Review of a minibinder against bacterial pseudouridine-5'-phosphate glycosidase

The target was a bacterial pseudouridine-5'-phosphate glycosidase, an enzyme that splits pseudouridine 5'-phosphate into uracil and ribose 5-phosphate. Every structure and outcome described here was computed, and none was measured in an assay.

Target sequence: MDLRFSEEVRRALEAGQPLVALETSVVAQGLPYPDNLAAARACEEAIRRAGAVPAATAIIDGQLCVGLEEPEMRRLAEGKERLLKVASRDFAVAMATRATGGTTVSATCEMAAAAGIRVFSTGGIGGVHRGASEHFDISQDIAALARFPVAVVCAGAKSVLDLPKTMELLETAGVPVIGVGTDELPSFYSRGSGIPLEHRADDVDTAARIARARFESLKQGGVLYTVPPPEETSLPRNEVELHIAATLADADRQGIRGKAVTPFLLSEMAKRTGGKTLKANLALLTNNARFAGQLAVAYARAS

Starting binder, 72 residues: SEELERQEQQLEQEIQAIREEARARARANGADDDLSDFEIAYKGFTPEQMKLLEELLVQYYFVLGEMAEESQ

The two are predicted to dock like this:
């Protein structure tokens, strides 16, 4: 894979420093400016404070970029041009047409693996959308988690998804799901979901040993680390579910499908909650980035 | 810590003040009556307010992340 590196990321790779990948589809689509740019910067600062190097991924003028310069991140955030949402399946078209866009979880997993980056921080993964029997929306993210040896840190699957079916597919794909300090799957905006997790890591060193066993000893695919959203900004699950139901009904009436679903739902949830879901999302992104930075450092030391 | 809580409260107050000014400006300029209070603020930010928000929000979300770590 022909990757372009930012100067910071290139130097970190050459020096053997721990790195954390970050997706950019949420910056390019779904989060409003200036909150999106602020979230990206806060995540990068949290990773640096933990002792790792942030490596945001994007497609810039047809180039697969690992690590972004400040003007490139601002270009994605400000929304002054048409930007694509780039999944792994879109790389060839994006390269050939010299497109610019933010990367999804699947695209970021693939680029991180190709760069030798083992840790990736995100808010939430994609999965099985609610009402899939009518519209059949399943994210490429599960296939990427199964395939690429990347430790993905998140607050669970996005709350708009069918969480039980998403967990069934992760199990079928052979992706271990690890609760970070919890026995229960977080539900993105809320700390719990009612779904128990079989595996738990109560400290970052244990999480790092699990990832090393998976990638280095067993030569297997990815692993998902689920971190509860911060208690101060998390929302009650029953309140979130009411807003999700209303938002999905609106999406269905408007014919919102495919790649447009997540940005629409993020925007509508923010409107319906008076910004509470935006605040919760940005806080969990930063918290996840902090843990991912710690995990990347611990992973490097456990060698 | 009391210091992190104080920082969070100060940042939240500054951010809210900017949002209130932006809402007032957007309404004075005839913003669509159908927009929520959340949406209206985004119509009223000046370039100077946008730049200030970028910096304040970075600090705010970083502080929230630090507080979350302390509570674990």
């Amino acid at each position: 894979m022909d990757l372009r590196f930012s100067e910071e990321v290139r130097r970190a790779l050459e020096a053997g420093q721990p790195l954390v990948a970050l997706e950019t589809s949420v910056v390019a689509q779904g989060l409003p400016y200036p909150d999106n740019l602020a979230a990206a910067r806060a995540c990068e600062e949290a990773i640096r404070r933990a002792g790792a190097v942030p490596a945001a991924t994007a497609i810039i003028d047809g180039q697969l970029c690992v690590g972004l310069e400040e003007p490139e991140m601002r270009r994605l955030a400000e929304g002054k041009e048409r930007l694509l949402k780039v999944a792994s399946r879109d790389f060839a078209v994006a390269m050939a047409t010299r497109a610019t866009g933010g990367t999804t979880v699947s695209a970021t997993c693939e680029m991180a693996a190709a760069a030798g980056i083992r840790v990736f921080s995100t808010g939430g993964i994609g999965g099985v959308h609610r009402g899939a029997s009518e519209h059949f929306d399943i994210s490429q993210d599960i296939a990427a988690l199964a395939r690429f040896p990347v430790a993905v840190v998140c607050a669970g699957a996005k709350s708009v998804l069918d969480l039980p079916k998403t967990m069934e597919l992760l199990e079928t794909a052979g992706v271990p799901v690890i609760g970070v300090g919890t026995d229960e799957l977080p539900s993105f905006y809320s700390r719990g979901s009612g779904i128990p997790l079989e595996h738990r890591a109560d400290d970052v060193d244990t999480a790092a040993r699990i990832a090393r066993a998976r990638f280095e000893s067993l030569k297997q695919g990815g692993v998902l680390y689920t971190v509860p959203p911060p208690e101060e900004t998390s929302l009650p699950r029953n309140e979130v579910e009411l807003h999700i139901a209303a938002t999905l009904a609106d999406a269905d009436r408007q014919g919102i499908r495919g790649k447009a679903v997540t940005p629409f739902l993020l925007s509508e949830m923010a409107k319906r909650t008076g910004g509470k879901t935006l605040k919760a999302n940005l806080a969990l992104l930063t918290n996840n980035a902090r843990f991912a930075g710690q995990l990347a450092v611990a992973y490097a030391r456990a060698s | 810590s009391e210091e992190l809580e104080r920082q969070e409260q100060q940042l939240e107050q500054e951010i809210q003040a900017i949002r209130e000014e932006a809402r007032a400006r957007a309404r004075a300029n005839g913003a669509d009556d159908d927009l929520s209070d959340f949406e209206i603020a985004y119509k009223g930010f000046t370039p100077e307010q946008m730049k200030l928000l970028e910096e304040l929000l970075v600090q705010y979300y970083f502080v929230l992340g630090e507080m979350a770590e302390e509570s674990q």

The site was largely helical. On the target, the Pro32–Tyr33 loop led into a helix bearing Asp35, Arg41, Glu45 and Arg49, with small alanines between them. The site also took in Arg74, the stretch from Ala270 to Gln294, and a loop around Pro230.

The binder's third helix supplied most of the starting contacts, from Met50 to Glu69. Its second helix contributed Phe38, Glu39 and Tyr42, and its first formed salt bridges from Glu12 to target Lys279 and from Arg19 to target Asp35. Each variant was made from, and compared with, the best design up to that point, called the working design. Replacements were always in the binder.

1. Leucine in place of Phe38, with tryptophan in place of Phe62, came out far behind in the prediction. Phe38 had covered a target patch formed by Ala270, Lys271, Gly274, Gly275 and Leu278, whereas leucine only grazed Ala270 and Leu278. Trp62 kept the old contacts with target Glu45, Ala46 and Arg49. Lost coverage at 38 was a plausible cause, but the replacements were not tested separately.

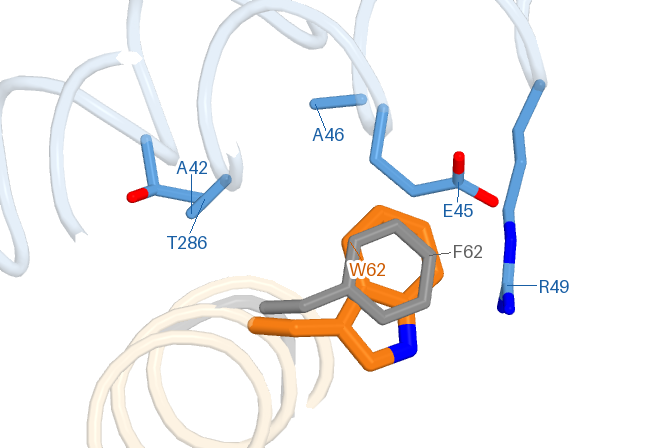
Tryptophan in place of Phe62 near target Glu45, Ala46 and Arg49, with the old side chain gray, the new one orange and target residues blue. In every panel, a dashed line is a polar contact in that particular model; the text goes by what most predictions agree on, which may be fewer bonds.

2. Asparagine in place of Phe62 was favored by the calculation and became the working design. The ring had rested against target Glu45, Ala46 and Arg49, and the smaller amide instead made a hydrogen bond to Glu45. A bulky aromatic may have suited this charged edge poorly. The gain came even though binder Glu69 lost its salt bridge to target Arg290.

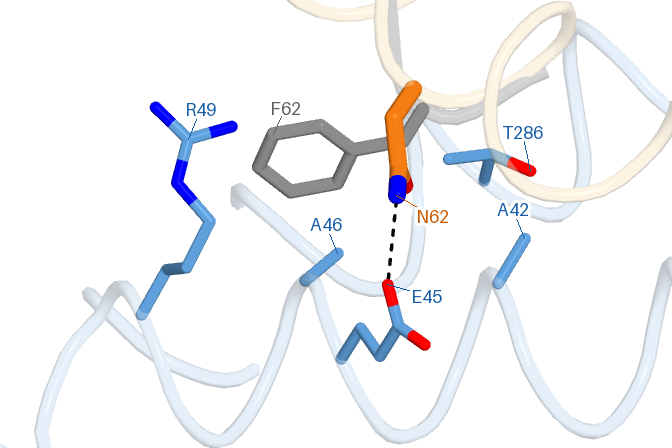
Asparagine in place of Phe62, beside target Glu45, Ala46 and Arg49.

3. Aspartate in place of Glu54 was strongly disfavored, and no reliable binding pose was predicted. Glu54 had formed salt bridges with target Arg41 and Arg74, hydrogen-bonded to Tyr33, and lain against Tyr33 and Leu37. Aspartate has the same charge but is one methylene shorter, so it probably could not reach these partners together.

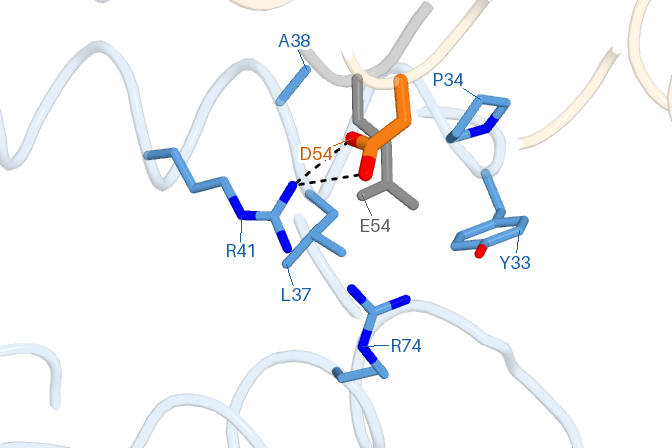
Aspartate in place of Glu54, with target Tyr33, Leu37, Arg41 and Arg74.

4. Leucine in place of Tyr42 was expected to reduce affinity sharply. Tyrosine had leaned on target Pro32 and hydrogen-bonded to Asp35, while leucine, which has no hydroxyl, met Tyr33 instead. Binder Phe38 also left target Ala270, Gly274 and Gly275 for Pro32, suggesting that Tyr42 helped position the second helix.

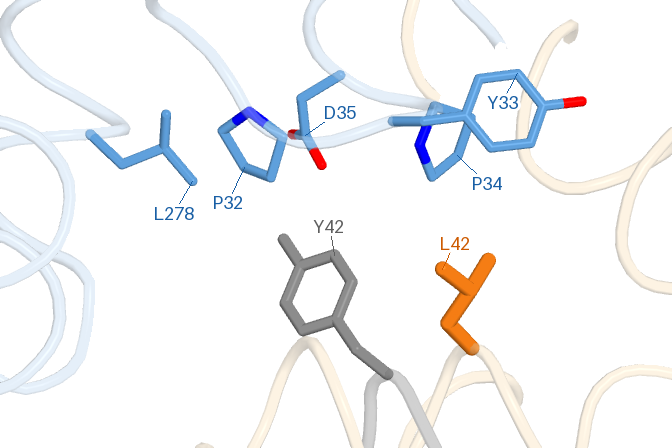
Leucine in place of Tyr42, near target Pro32, Tyr33 and Asp35.

5. Phenylalanine in place of Tyr61 fell far behind the working design in the prediction. Both rings sat against target Lys279, Leu282 and Ala283. Only a hydroxyl had been removed, and the unchanged contacts did not explain the drop.

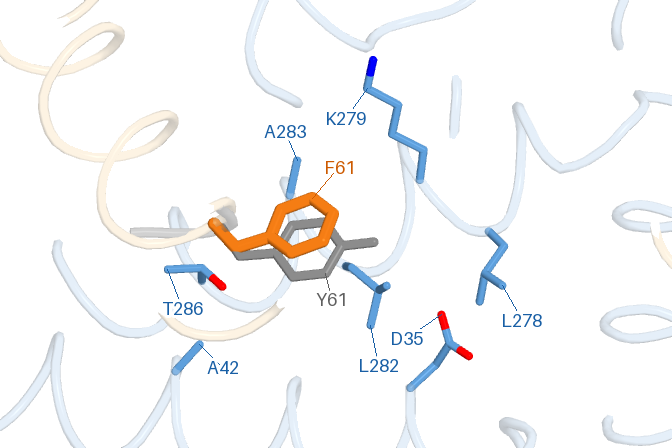
Phenylalanine in place of Tyr61, beside target Lys279, Leu282 and Ala283.

6. Arginine in place of Glu5, with glycine in place of Ala68, was disfavored by the calculation. Neither side chain at 5 made lasting contact with the target. Ala68 had rested on target Pro230, but glycine merely brushed Pro230 and Glu232. Losing the methyl group and loosening the helix could have mattered, although an indirect effect of Arg5 could not be excluded.

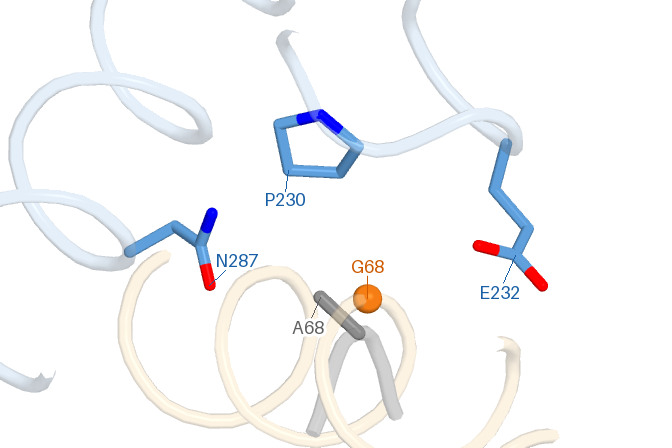
Glycine in place of Ala68, near target Pro230 and Glu232.

7. Histidine in place of Phe38, with alanine in place of Glu69, was expected to reduce affinity greatly. The smaller, more polar ring left the target patch around Gly274 and settled against Pro32. Binder Glu39 lost its salt bridge to target Lys271, and binder Tyr42 its hydrogen bond to target Asp35. Ala69 still touched target Arg290. The disruption centered on the second helix, though neither replacement was isolated.

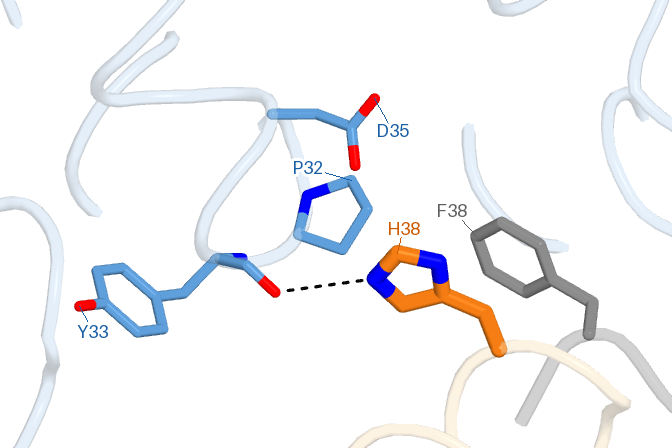
Histidine in place of Phe38, with the old binder overlaid on the new pose near target Pro32, Tyr33 and Asp35.

8. Phenylalanine in place of Tyr61, with leucine in place of Asn62, came out ahead in the prediction, and both were carried into the working design. Phe61 kept the contacts with target Lys279, Leu282 and Ala283. Leu62 traded the hydrogen bond for nonpolar contact with target Glu45 and Ala46, and binder Glu69 regained its salt bridge to target Arg290. Since this variant differed from variant 5 only at 62, leucine made the difference when Phe61 was present. It may have fitted the edge better than the larger phenylalanine while supporting the helix better than asparagine. Leu62 was never tried with Tyr61, so any benefit of Phe61 itself remained unknown.

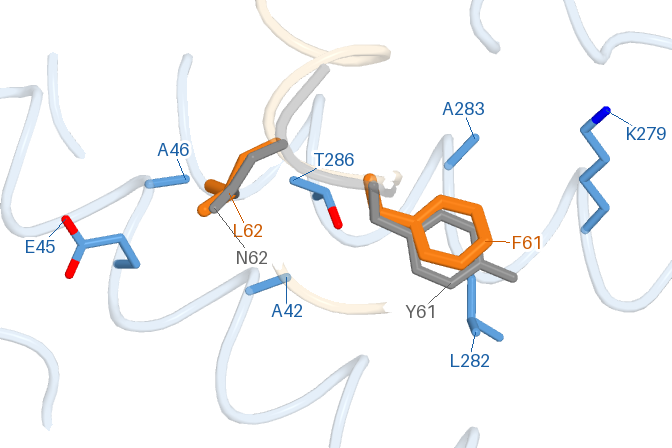
Phenylalanine in place of Tyr61 and leucine in place of Asn62, with target Glu45, Ala46, Lys279, Leu282 and Ala283.

9. Arginine in place of Glu5, with tyrosine in place of Met67, was heavily disfavored by the calculation. Position 5 again stayed clear of the target. Methionine had only skimmed target Glu232, and tyrosine pressed against it. Elsewhere, binder Phe38 lost target Ala270 and Gly274, and the salt bridge to target Lys279 passed from binder Glu12 to Glu8, suggesting a shifted pose.

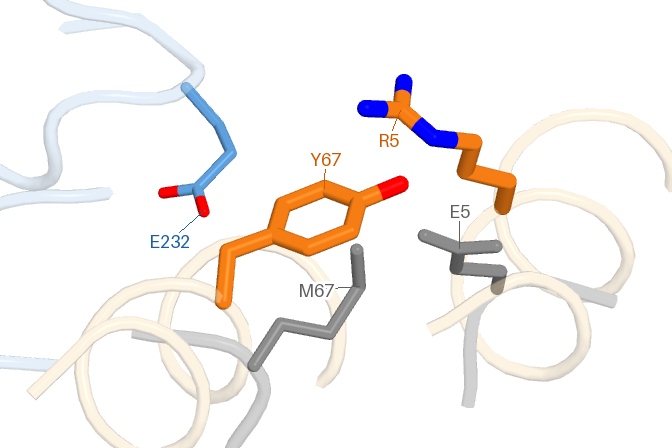
Tyrosine in place of Met67, from the variant also carrying arginine in place of Glu5, beside target Glu232.

10. Tyrosine in place of Met67, alone, came out far behind in the prediction. The contact with target Glu232, the exchange of salt bridges and the losses at binder Phe38 all recurred, so Tyr67 was sufficient without Arg5. A rigid ring at this end of the interface may have nudged the whole binder away from better contacts.

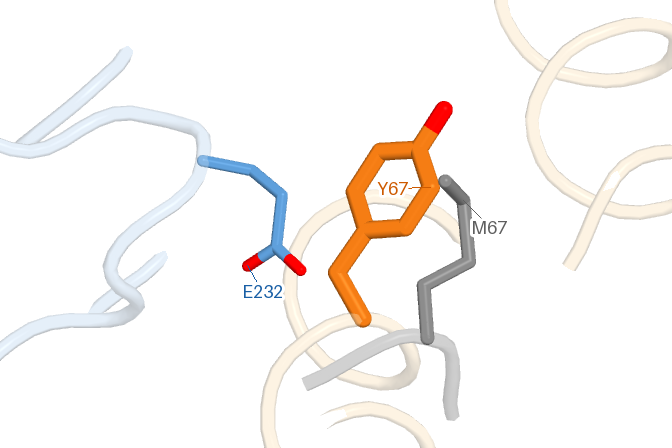
Tyrosine in place of Met67, next to target Glu232.

11. Histidine in place of Phe38, with arginine in place of Met50, was expected to reduce affinity by a wide margin. Arg50 touched target Tyr33, as methionine had. His38 again abandoned the glycine patch for target Pro32, and binder Glu39 parted from target Lys271. The resemblance to variant 7 pointed toward histidine, but the effect of Arg50 remained unresolved.

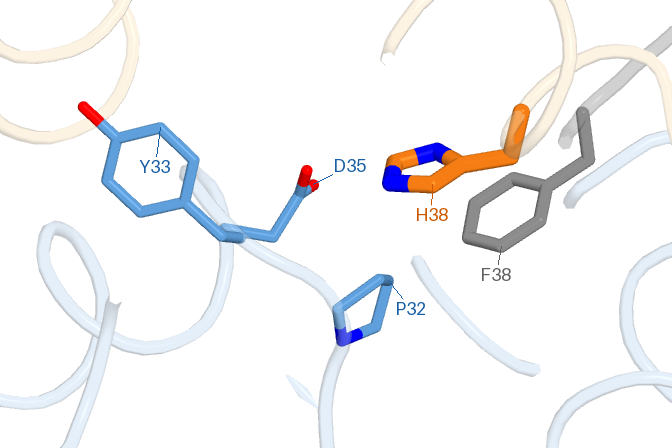
Histidine in place of Phe38, with the old binder laid onto the new pose beside target Pro32, Tyr33 and Asp35.

12. Histidine in place of Phe38, with tyrosine in place of Met67, was strongly disfavored in the calculation. His38 lay against target Pro32 and hydrogen-bonded to the backbone of Tyr33, while Tyr67 met target Glu232. These contacts apparently did not make up for the vacated patch and the broken salt bridge to target Lys271. Because Tyr67 had been costly alone, the share due to histidine was unclear.

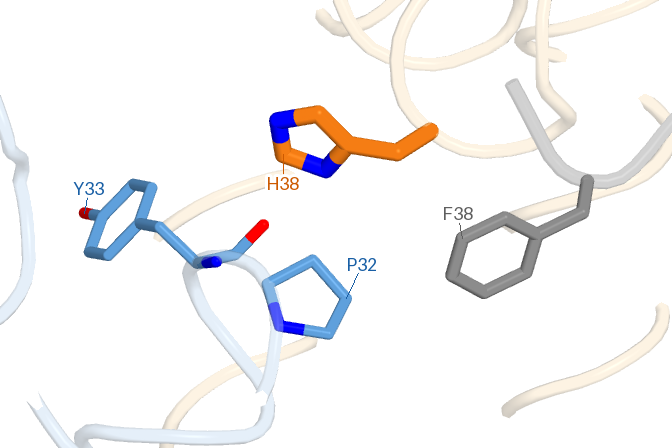
Histidine in place of Phe38 near target Pro32 and Tyr33, with the old binder superimposed on the new pose.

13. Leucine in place of Tyr42, now alongside Phe61 and Leu62, trailed far behind in the prediction. As in variant 4, leucine touched target Tyr33 and gave up Pro32 and the hydrogen bond to Asp35, while binder Phe38 slid off target Ala270, Gly274 and Gly275. The same response in both backgrounds suggested that the rings at 38 and 42 worked together.

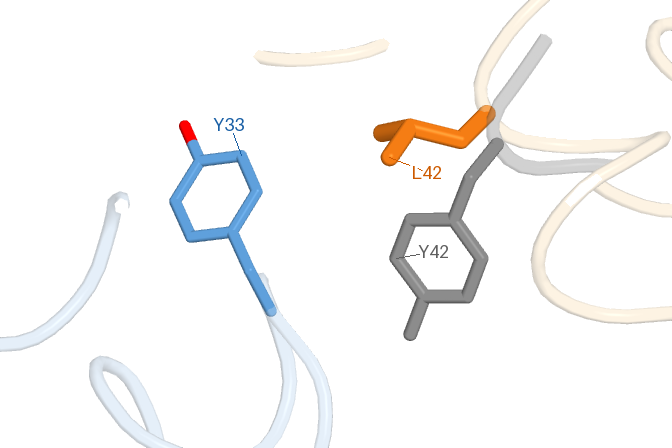
Leucine in place of Tyr42 near target Tyr33, with the old binder overlaid on the new pose.

14. Glutamine in place of Glu14, with tyrosine in place of Met67, was expected to reduce affinity substantially. Position 14 had no persistent target contact before or after. Tyr67 again lay against target Glu232, and binder Phe38 moved from target Ala270 and Gly274 toward Pro32 and Tyr33. Removing a charge away from the interface did not offset the pattern seen with Tyr67 alone.

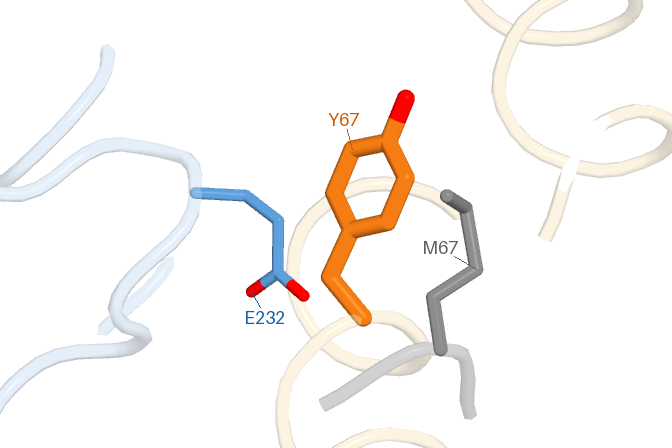
Tyrosine in place of Met67, shown with target Glu232.

15. Arginine in place of Phe38 came out far behind in the prediction. Arginine made no lasting target contact, and binder Glu39 lost its salt bridge to target Lys271. This single replacement isolated position 38. Glycines leave backbone exposed for a flat ring to lie on, and a flexible cation near the target's lysines was probably a poor substitute.

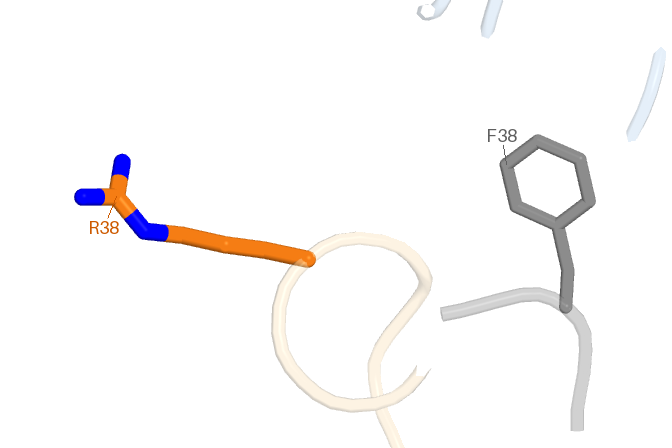
Arginine in place of Phe38, with the old binder laid onto the new pose and no target residue near enough to draw.

16. Asparagine in place of Leu57 was disfavored by the calculation. Leucine had nestled against target Asp35 and Ala38. Asparagine hydrogen-bonded to Asp35, but binder Arg19 lost its salt bridge to that residue and binder Glu54 lost its hold on target Tyr33. The amide appeared to displace more useful interactions than it added.

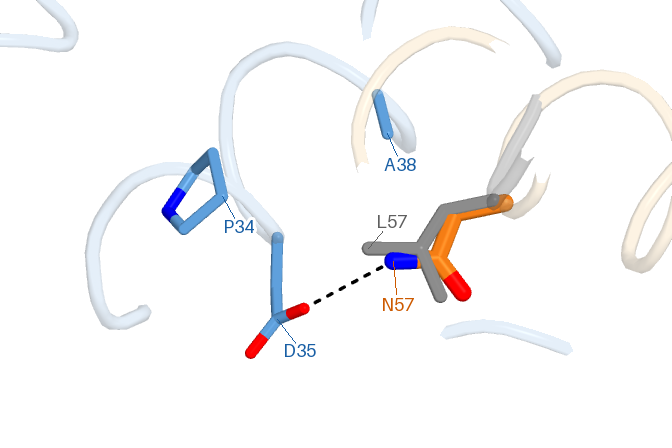
Asparagine in place of Leu57, with target Pro34, Asp35 and Ala38.

17. Valine in place of Glu69 was expected to reduce affinity. Valine still touched target Arg290, but it could form neither glutamate's salt bridge to that residue nor its hydrogen bond to target Gln294. Those lost polar interactions were the likely cause.

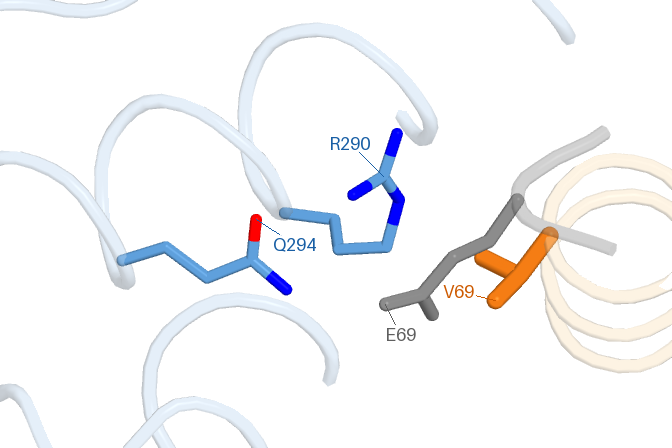
Valine in place of Glu69, beside target Arg290 and Gln294.

The best design overall was variant 8, which differed from the start by phenylalanine in place of Tyr61 and leucine in place of Phe62. It came out far ahead of the starting binder in the prediction, and its interface was modelled with confidence.

Final binder: SEELERQEQQLEQEIQAIREEARARARANGADDDLSDFEIAYKGFTPEQMKLLEELLVQYFLVLGEMAEESQ

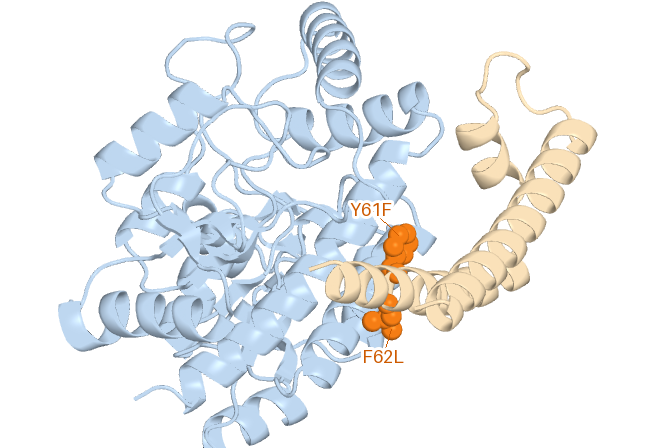
The final complex, with the target pale blue, the binder pale orange and the side chains that differ from the start as orange spheres.

For this target, the predictions favored phenylalanine at binder position 38 over the target's Gly274–Gly275 patch, tyrosine at 42 reaching target Pro32 and Asp35, and a full-length glutamate at 54 between target Arg41 and Arg74. Along the third helix they favored leucine at 57, Phe61 paired with Leu62, and glutamate at 69 facing target Arg290 and Gln294. Binder Glu12, Arg19, Glu39 and Glu66 formed further modelled salt bridges but were never varied.

The calculations argued against shortening Glu54, putting leucine at 42, making 57 polar, putting valine at 69 or tyrosine at 67, and pairing Phe61 with Asn62. Every variant that replaced Phe38 was also disfavored, as was glycine at 68 in the one combination tried. A new local contact was often a poor trade in these predictions, especially when the binder's second helix lost its hold on the glycine patch.